The starting design was an 86-residue, three-helix minibinder set against a largely helical site on a glycine zipper family protein from Flavobacteriales.

Target sequence: MKLNSLNNSASLPQDSKAFKKREQLKRLLEALGERDLPEETLIKVNTEIDNINTLPDTSNEKEQLKVIRKAYNKIVQTVVKDVKLVPKNYYRNMWLALGMSAFGVPFGTILGLGLDNMAYISIGLPFGMAIGVAIGAQMDKKAEKDGLQLNVEG

Starting binder sequence: SSPGFWDAFADFFNDNVPDEVARLIADYNGRIAAVIRRTQRRMREARRRLGGEAARRARRRYTLEAIAEILRLTAEFLRDLFRILQ

Modelled complex:
């Protein structure tokens, strides 16, 4: 069993977000094709590819982007869960976003309440992002060292 | 560059945060916002109804209660987050 091909839908403008996301997905699938994936993983990934391939060309860019983004995210999550393979910067980008909530919001809120000035909440966000990036970058380094990093950007 | 920046940030978030995690974050942020709103109301009421030192003591108490609740909510959030990400 091998990976299905993405359809050659030409309805997307080359400068659109949906086109760029589809090209990102194509690069991911090429990198996955160079790996030996279990059959059960291939079935799950092909299901998501088929969800994109059945998308009508009459769909507007926002709907196409939504479907492609969702399929991309599910494919990455499946591969990470089943075989631990990650794109470059996968953990860094995820933890940059998560760090604002996990570290920035509580730190900024405590600081704002403690100093009686809620403007200090805004300091918490970059603080949380910085901590998140540091955690995520270390996880990416481990994945690279372990041979678990795909040669594609996340 | 406000509209373009926020669109790019939203795209980054959507590309990098799973839907289940985004829902957890939304719930957590809502709970933190509720703590802030409640604490600010209590502080305004204390300033209006209590004089000098009594108002300051009430504000310190409300701040400590809020911090404790924020830490509890953050611990619950992190537990749920790691359960999802395992």
């Amino acid at each position: 069993m091998k990976l299905n091909s993405l359809n050659n839908s030409a309805s997307l403008p080359q400068d659109s977000k949906a086109f760029k996301k589809r090209e990102q997905l194509k690069r991911l699938l090429e990198a996955l094709g160079e790996r030996d994936l279990p059959e059960e993983t291939l079935i799950k990934v092909n299901t998501e590819i088929d969800n994109i391939n059945t998308l009508p060309d009459t769909s507007n860019e926002k709907e196409q982007l939504k479907v492609i983004r969702k399929a991309y995210n599910k494919i990455v999550q499946t591969v990470v869960k089943d075989v631990k393979l990650v794109p470059k910067n996968y953990y860094r980008n995820m933890w940059l976003a998560l760090g604002m909530s996990a570290f920035g919001v509580p730190f900024g809120t405590i600081l704002g309440l403690g100093l009686d000035n809620m403007a200090y909440i805004s300091i918490g966000l970059p603080f949380g992002m910085a901590i998140g990036v540091a955690i995520g970058a270390q996880m990416d380094k481990k994945a690279e060292k372990d041979g678990l990093q795909l040669n594609v950007e996340g | 560059s406000s509209p373009g920046f926020w669109d790019a940030f939203a795209d980054f978030f959507n590309d990098n945060v799973p839907d289940e995690v985004a829902r957890l974050i939304a719930d957590y942020n809502g709970r933190i916002a509720a703590v802030i709103r409640r604490t600010q109301r209590r502080m305004r009421e204390a300033r209006r109804r209590l004089g000098g030192e009594a108002a300051r003591r009430a504000r310190r108490r409300y701040t400590l209660e809020a911090i404790a609740e924020i830490l509890r909510l953050t611990a619950e959030f992190l537990r749920d987050l790691f359960r999802i990400l395992q």

On binder helix 1, D11 and D15 formed salt bridges with a basic target patch (K17, K21 and R69), while F9, F12 and F13 lay along target residues N93 to M100. Helices 2 and 3 presented mostly hydrophobic side chains to the target stretch from M94 to M118. All structures and binding outcomes described here are predictions, with no experimental measurements behind them. Each design was compared with the best one so far, termed the baseline.

## Design 1: T74L

After T74L, predicted affinity for the target was higher. This helix 3 position exchanged target P106 for F103, and binder Y28 gained a hydrogen bond to the backbone of target A102. Leucine probably suited this nonpolar surface better than the shorter, polar threonine. The mutation was carried forward.

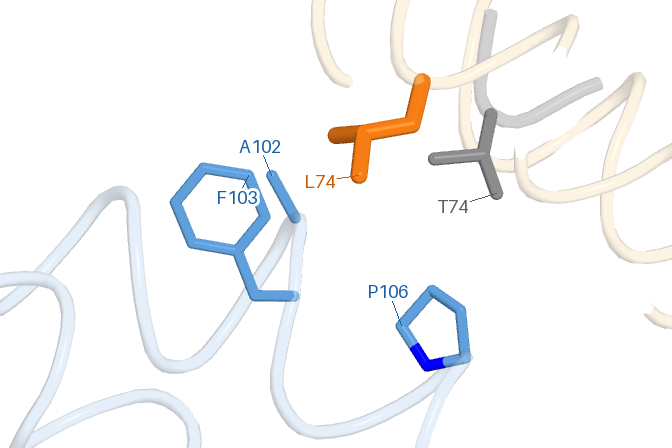
T74L near target A102, F103 and P106, with the old side chain gray, the new one orange and target residues blue. Here and below, any dashes link polar atoms that lie close in one sampled model; the text goes by what most predictions agree on, which may be fewer bonds.

## Design 2: L81I

The predicted effect of L81I was stronger binding. On helix 3, leucine had contacted target W95 and L98, whereas isoleucine kept only W95. Farther away, binder R59 and T63 gained contact with target G114, so the benefit may have come from a shift in seating. I81 joined the baseline.

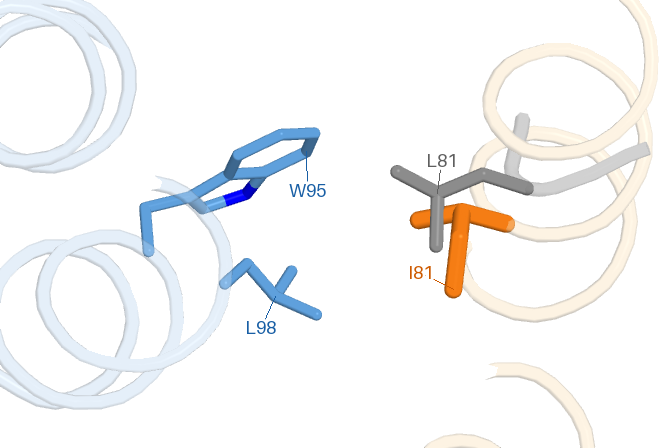
L81I beside target W95 and L98.

## Design 3: L74V

Introducing L74V decreased predicted affinity. Leucine had reached target F103 and F107, but valine met only P106, as threonine had. Both short, β-branched residues apparently lacked the reach for the aromatic rings, and L74 was retained.

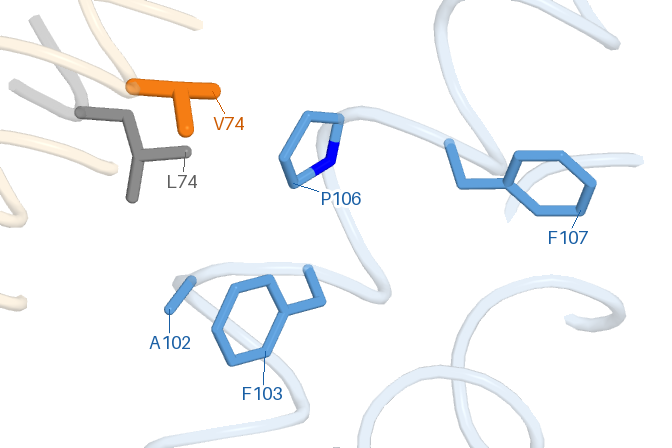
L74V with target A102, F103, P106 and F107.

## Design 4: Y28M/I70L

Modelled affinity after Y28M/I70L was greatly reduced. On helix 2, methionine lost the tyrosine's contact and hydrogen bond with target A102. On helix 3, L70 kept target F107 and I110 and added P106. Loss of the ring seemed the likelier cause, although neither mutation was tested alone. Both were discarded.

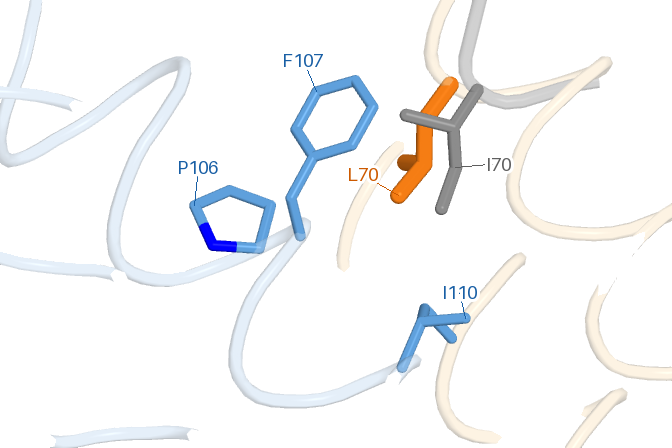
I70L among target P106, F107 and I110.

## Design 5: Y28R

After Y28R, computed affinity was much lower. Arginine gave up the interactions with target A102 and found no lasting partner. A flexible, charged chain was probably a poor replacement for a ring on this uncharged surface, and the baseline stood.

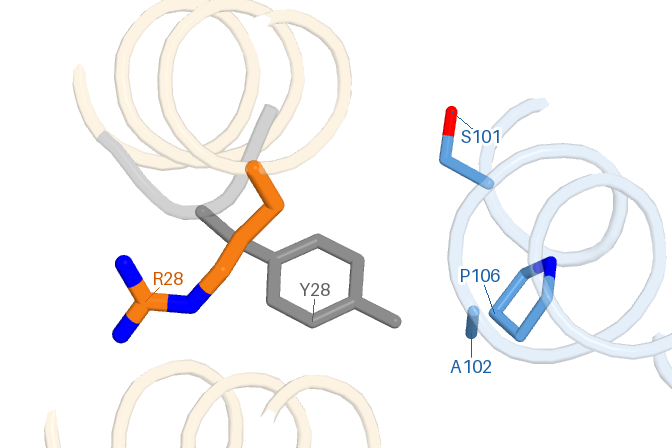
Y28R near target S101, A102 and P106.

## Design 6: N14D/I67P/L71P/L78F

The expected effect of N14D/I67P/L71P/L78F was much weaker binding. Binder D14 added contact with target R69, and F78 kept the leucine's partners, target W95 and F103. Neither proline engaged the target steadily, which cost position 71 its contact with target F107. The prolines plausibly distorted helix 3, though their effect was not isolated. The set was dropped.

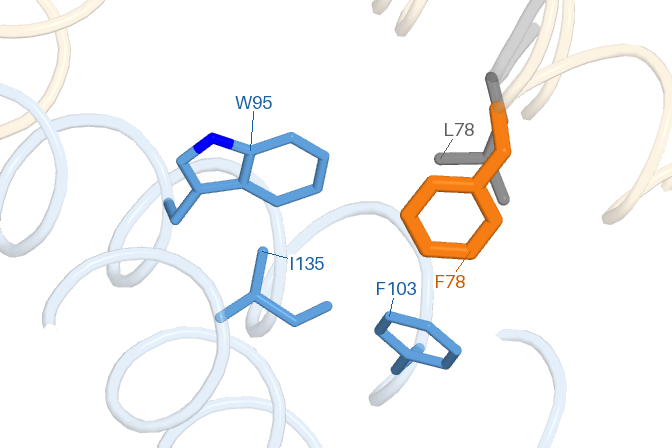
L78F with target W95, F103 and I135.

## Design 7: F82V

Introducing F82V sharply decreased predicted affinity. The helix 3 phenylalanine had rested against target W95; valine made no stable contact, and binder L85 also lost W95. A large side chain appeared necessary to cover this tryptophan, so F82 stayed.

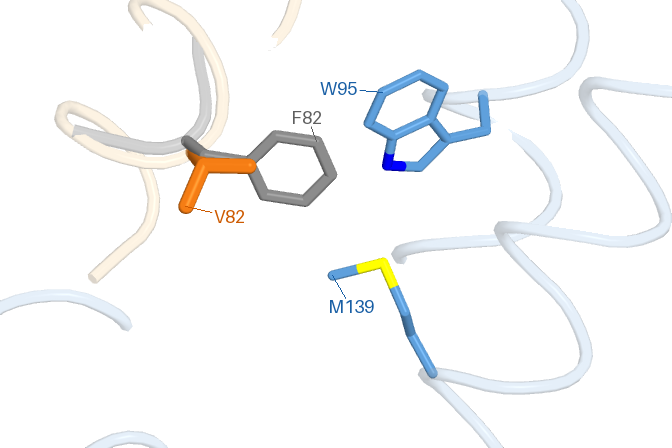
F82V near target W95 and M139.

## Design 8: D11L

Computed affinity after D11L was reduced. The helix 1 aspartate had formed salt bridges with target K17 and R69, whereas leucine only grazed R69. Lost charge pairing was the likely reason, and D11 was kept.

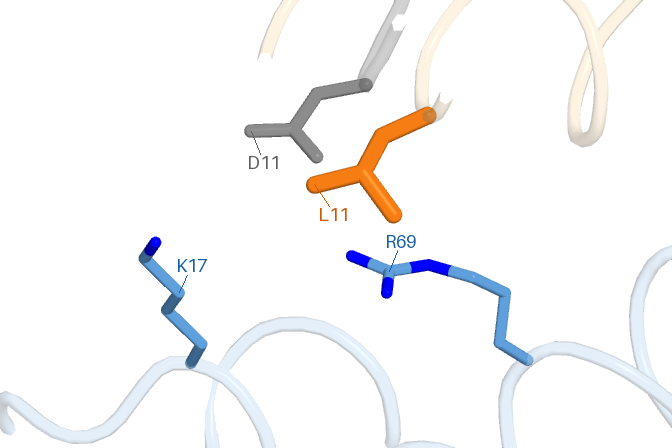
D11L facing target K17 and R69.

## Design 9: D11Q/I36Y

After D11Q/I36Y, modelled affinity was lower. Glutamine touched target R69 but formed neither salt bridge. On helix 2, Y36 kept target T109 and extended to L113 and M118. The result fitted a need for negative charge at position 11, although the tyrosine could also have contributed. Neither mutation was adopted.

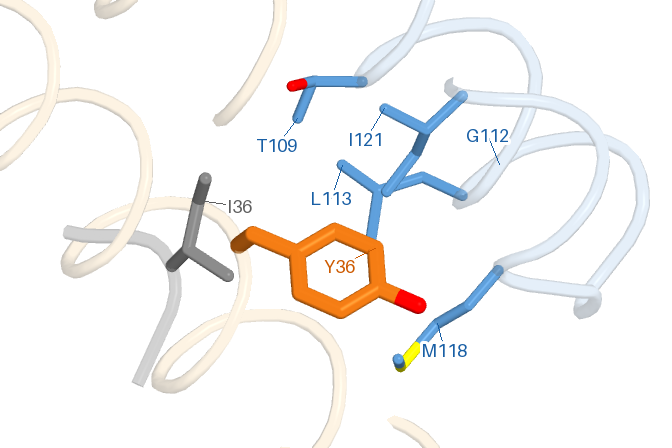
I36Y with target T109, G112, L113, M118 and I121.

## Design 10: M43V

The predicted effect of M43V was weaker binding. Methionine on helix 2 had reached target L113, which valine was presumably too short to do. A new salt bridge between binder R47 and target D116 evidently did not compensate, and M43 remained.

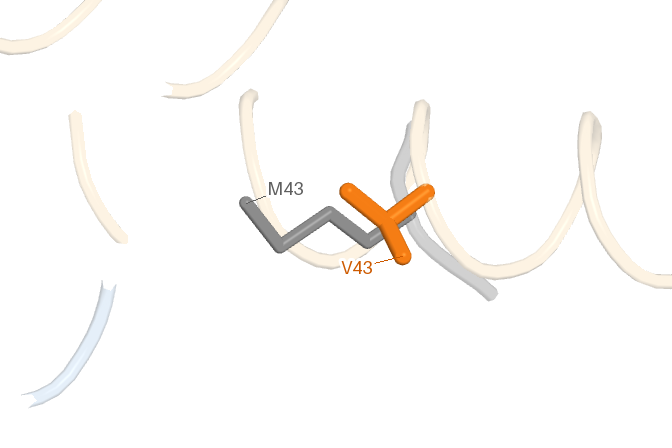
M43V, with the old binder overlaid on the new pose and no target residue near enough to show.

## Design 11: D19P/Y28H

Introducing D19P/Y28H left predicted affinity about the same. Position 19, at the start of helix 2, only skimmed target Q77 with either residue. H28 lost the hydrogen bond to target A102 but stayed against it, suggesting that a smaller ring could serve. The baseline did not change.

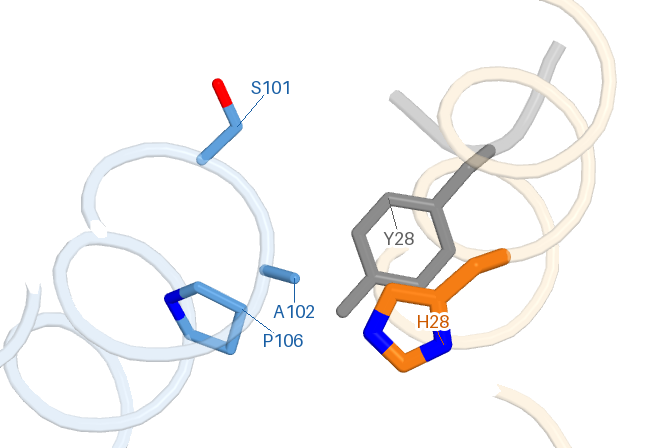
Y28H beside target S101, A102 and P106.

## Design 12: N14D/Y28F/I36A/I67T

Modelled affinity after N14D/Y28F/I36A/I67T was improved. Binder D14 kept its backbone hydrogen bond to target N73 and added a salt bridge with target R69. The ring at position 28 moved from target A102 to S101 and P106. A36 loosened contact with target T109, while T67 settled against target I110, which isoleucine had only brushed. The added charge and reseated ring were plausible contributors, but no single mutation could be credited. All four entered the baseline.

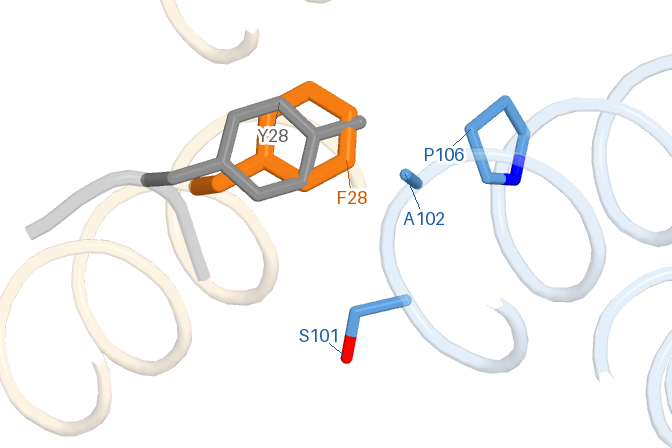
Y28F with target S101, A102 and P106.

## Design 13: R59H

After R59H, computed affinity was essentially the same. On helix 3, histidine replaced the arginine's glancing contacts with hydrogen bonds to the backbone of target L113 and G114 and closer contact with target D116. These contacts did not explain the neutral result. R59 was retained.

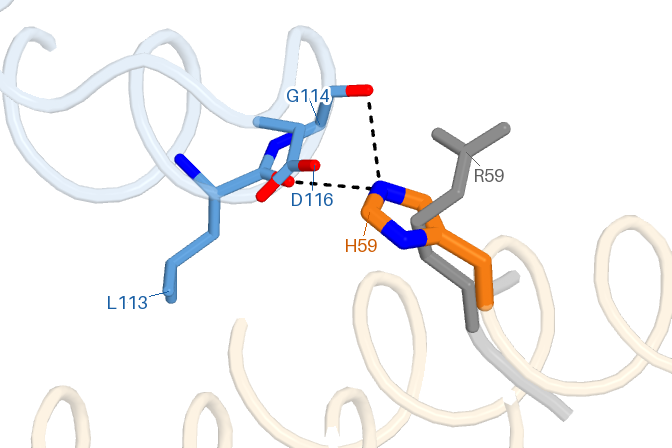
R59H near target L113, G114 and D116.

## Design 14: F13V/F28H

The expected effect of F13V/F28H was stronger binding. On helix 1, V13 largely withdrew from target A97, while binder F5 gained target M100, L125 and M129. H28 left target P106 and hydrogen-bonded to the backbone of target S101. That bond or a resettled helix 1 may have outweighed the loss of the salt bridge from binder D14. Both mutations were carried forward.

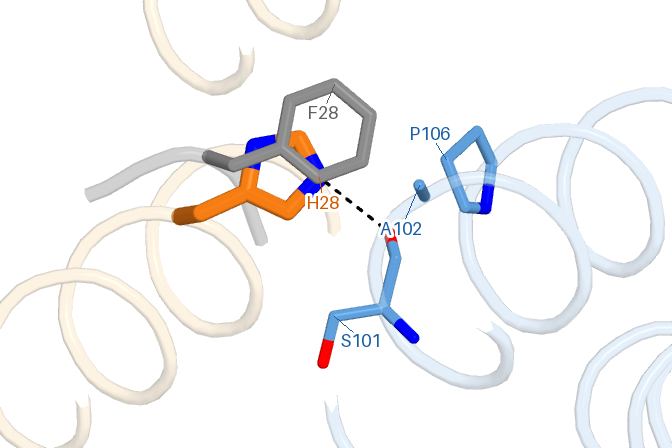
F28H beside target S101, A102 and P106.

## Design 15: V13T

Introducing V13T left predicted affinity roughly unchanged. These similarly shaped residues both made only marginal contact with target A97, so the added hydroxyl probably mattered little. V13 stayed.

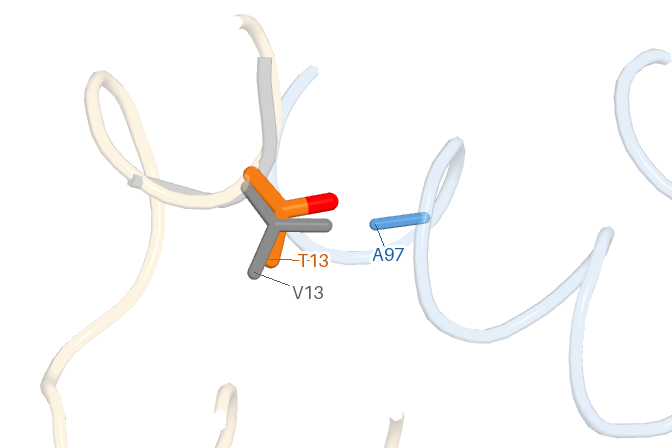
V13T near target A97.

## Design 16: F12W/P18Q

Computed affinity after F12W/P18Q was reduced. On helix 1, tryptophan kept the phenylalanine's partners, target N93 and L96. In the following loop, glutamine lost most of the proline's contact with target Q77. Either a more flexible loop or the bulkier ring could have been responsible, and neither mutation was kept.

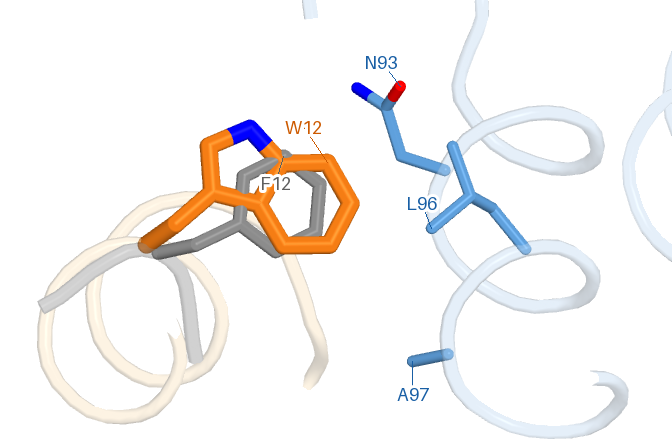
F12W with target N93, L96 and A97.

## Final design and target preferences

Design 14 was the best overall and was predicted to bind far better than the start, with a confidently modelled interface. Relative to the start, it carried F13V/N14D/Y28H/I36A/I67T/T74L/L81I.

Final binder sequence: SSPGFWDAFADFVDDNVPDEVARLIADHNGRIAAVARRTQRRMREARRRLGGEAARRARRRYTLEATAEILRLLAEFLRDIFRILQ

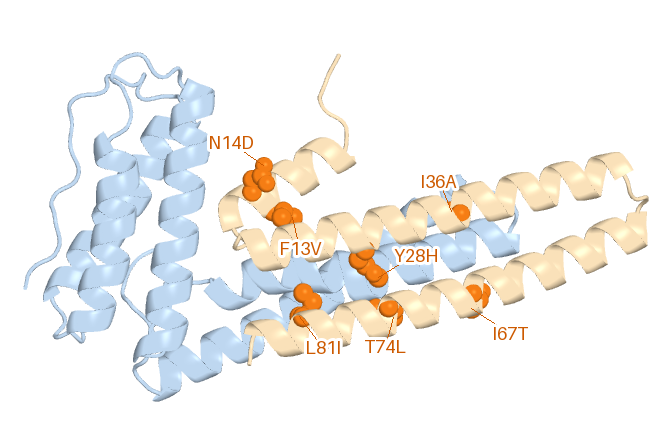
The final complex, with the target pale blue, the binder pale orange and side chains that differ from the start as orange spheres.

The predictions favored a binder that paired acidic helix 1 residues, notably D11, with the target's basic patch and covered its hydrophobic helices with side chains of sufficient reach. These included leucine at binder position 74 near target F103 and F107, phenylalanine at 82 near target W95, and methionine at 43 near target L113, although the last two were not steady contacts in the final model. Isoleucine was preferred to leucine at 81. Position 28 favored an aromatic ring beside target S101 and A102, with histidine also offering a hydrogen bond to the backbone.

Positions 13 and 59 tolerated the substitutions tried. The predictions disfavored neutral residues at 11, arginine at 28 and valine at 43, 74 or 82. On the weaker evidence of combined mutations, they also argued against methionine at 28, prolines within helix 3 and the F12W/P18Q pair.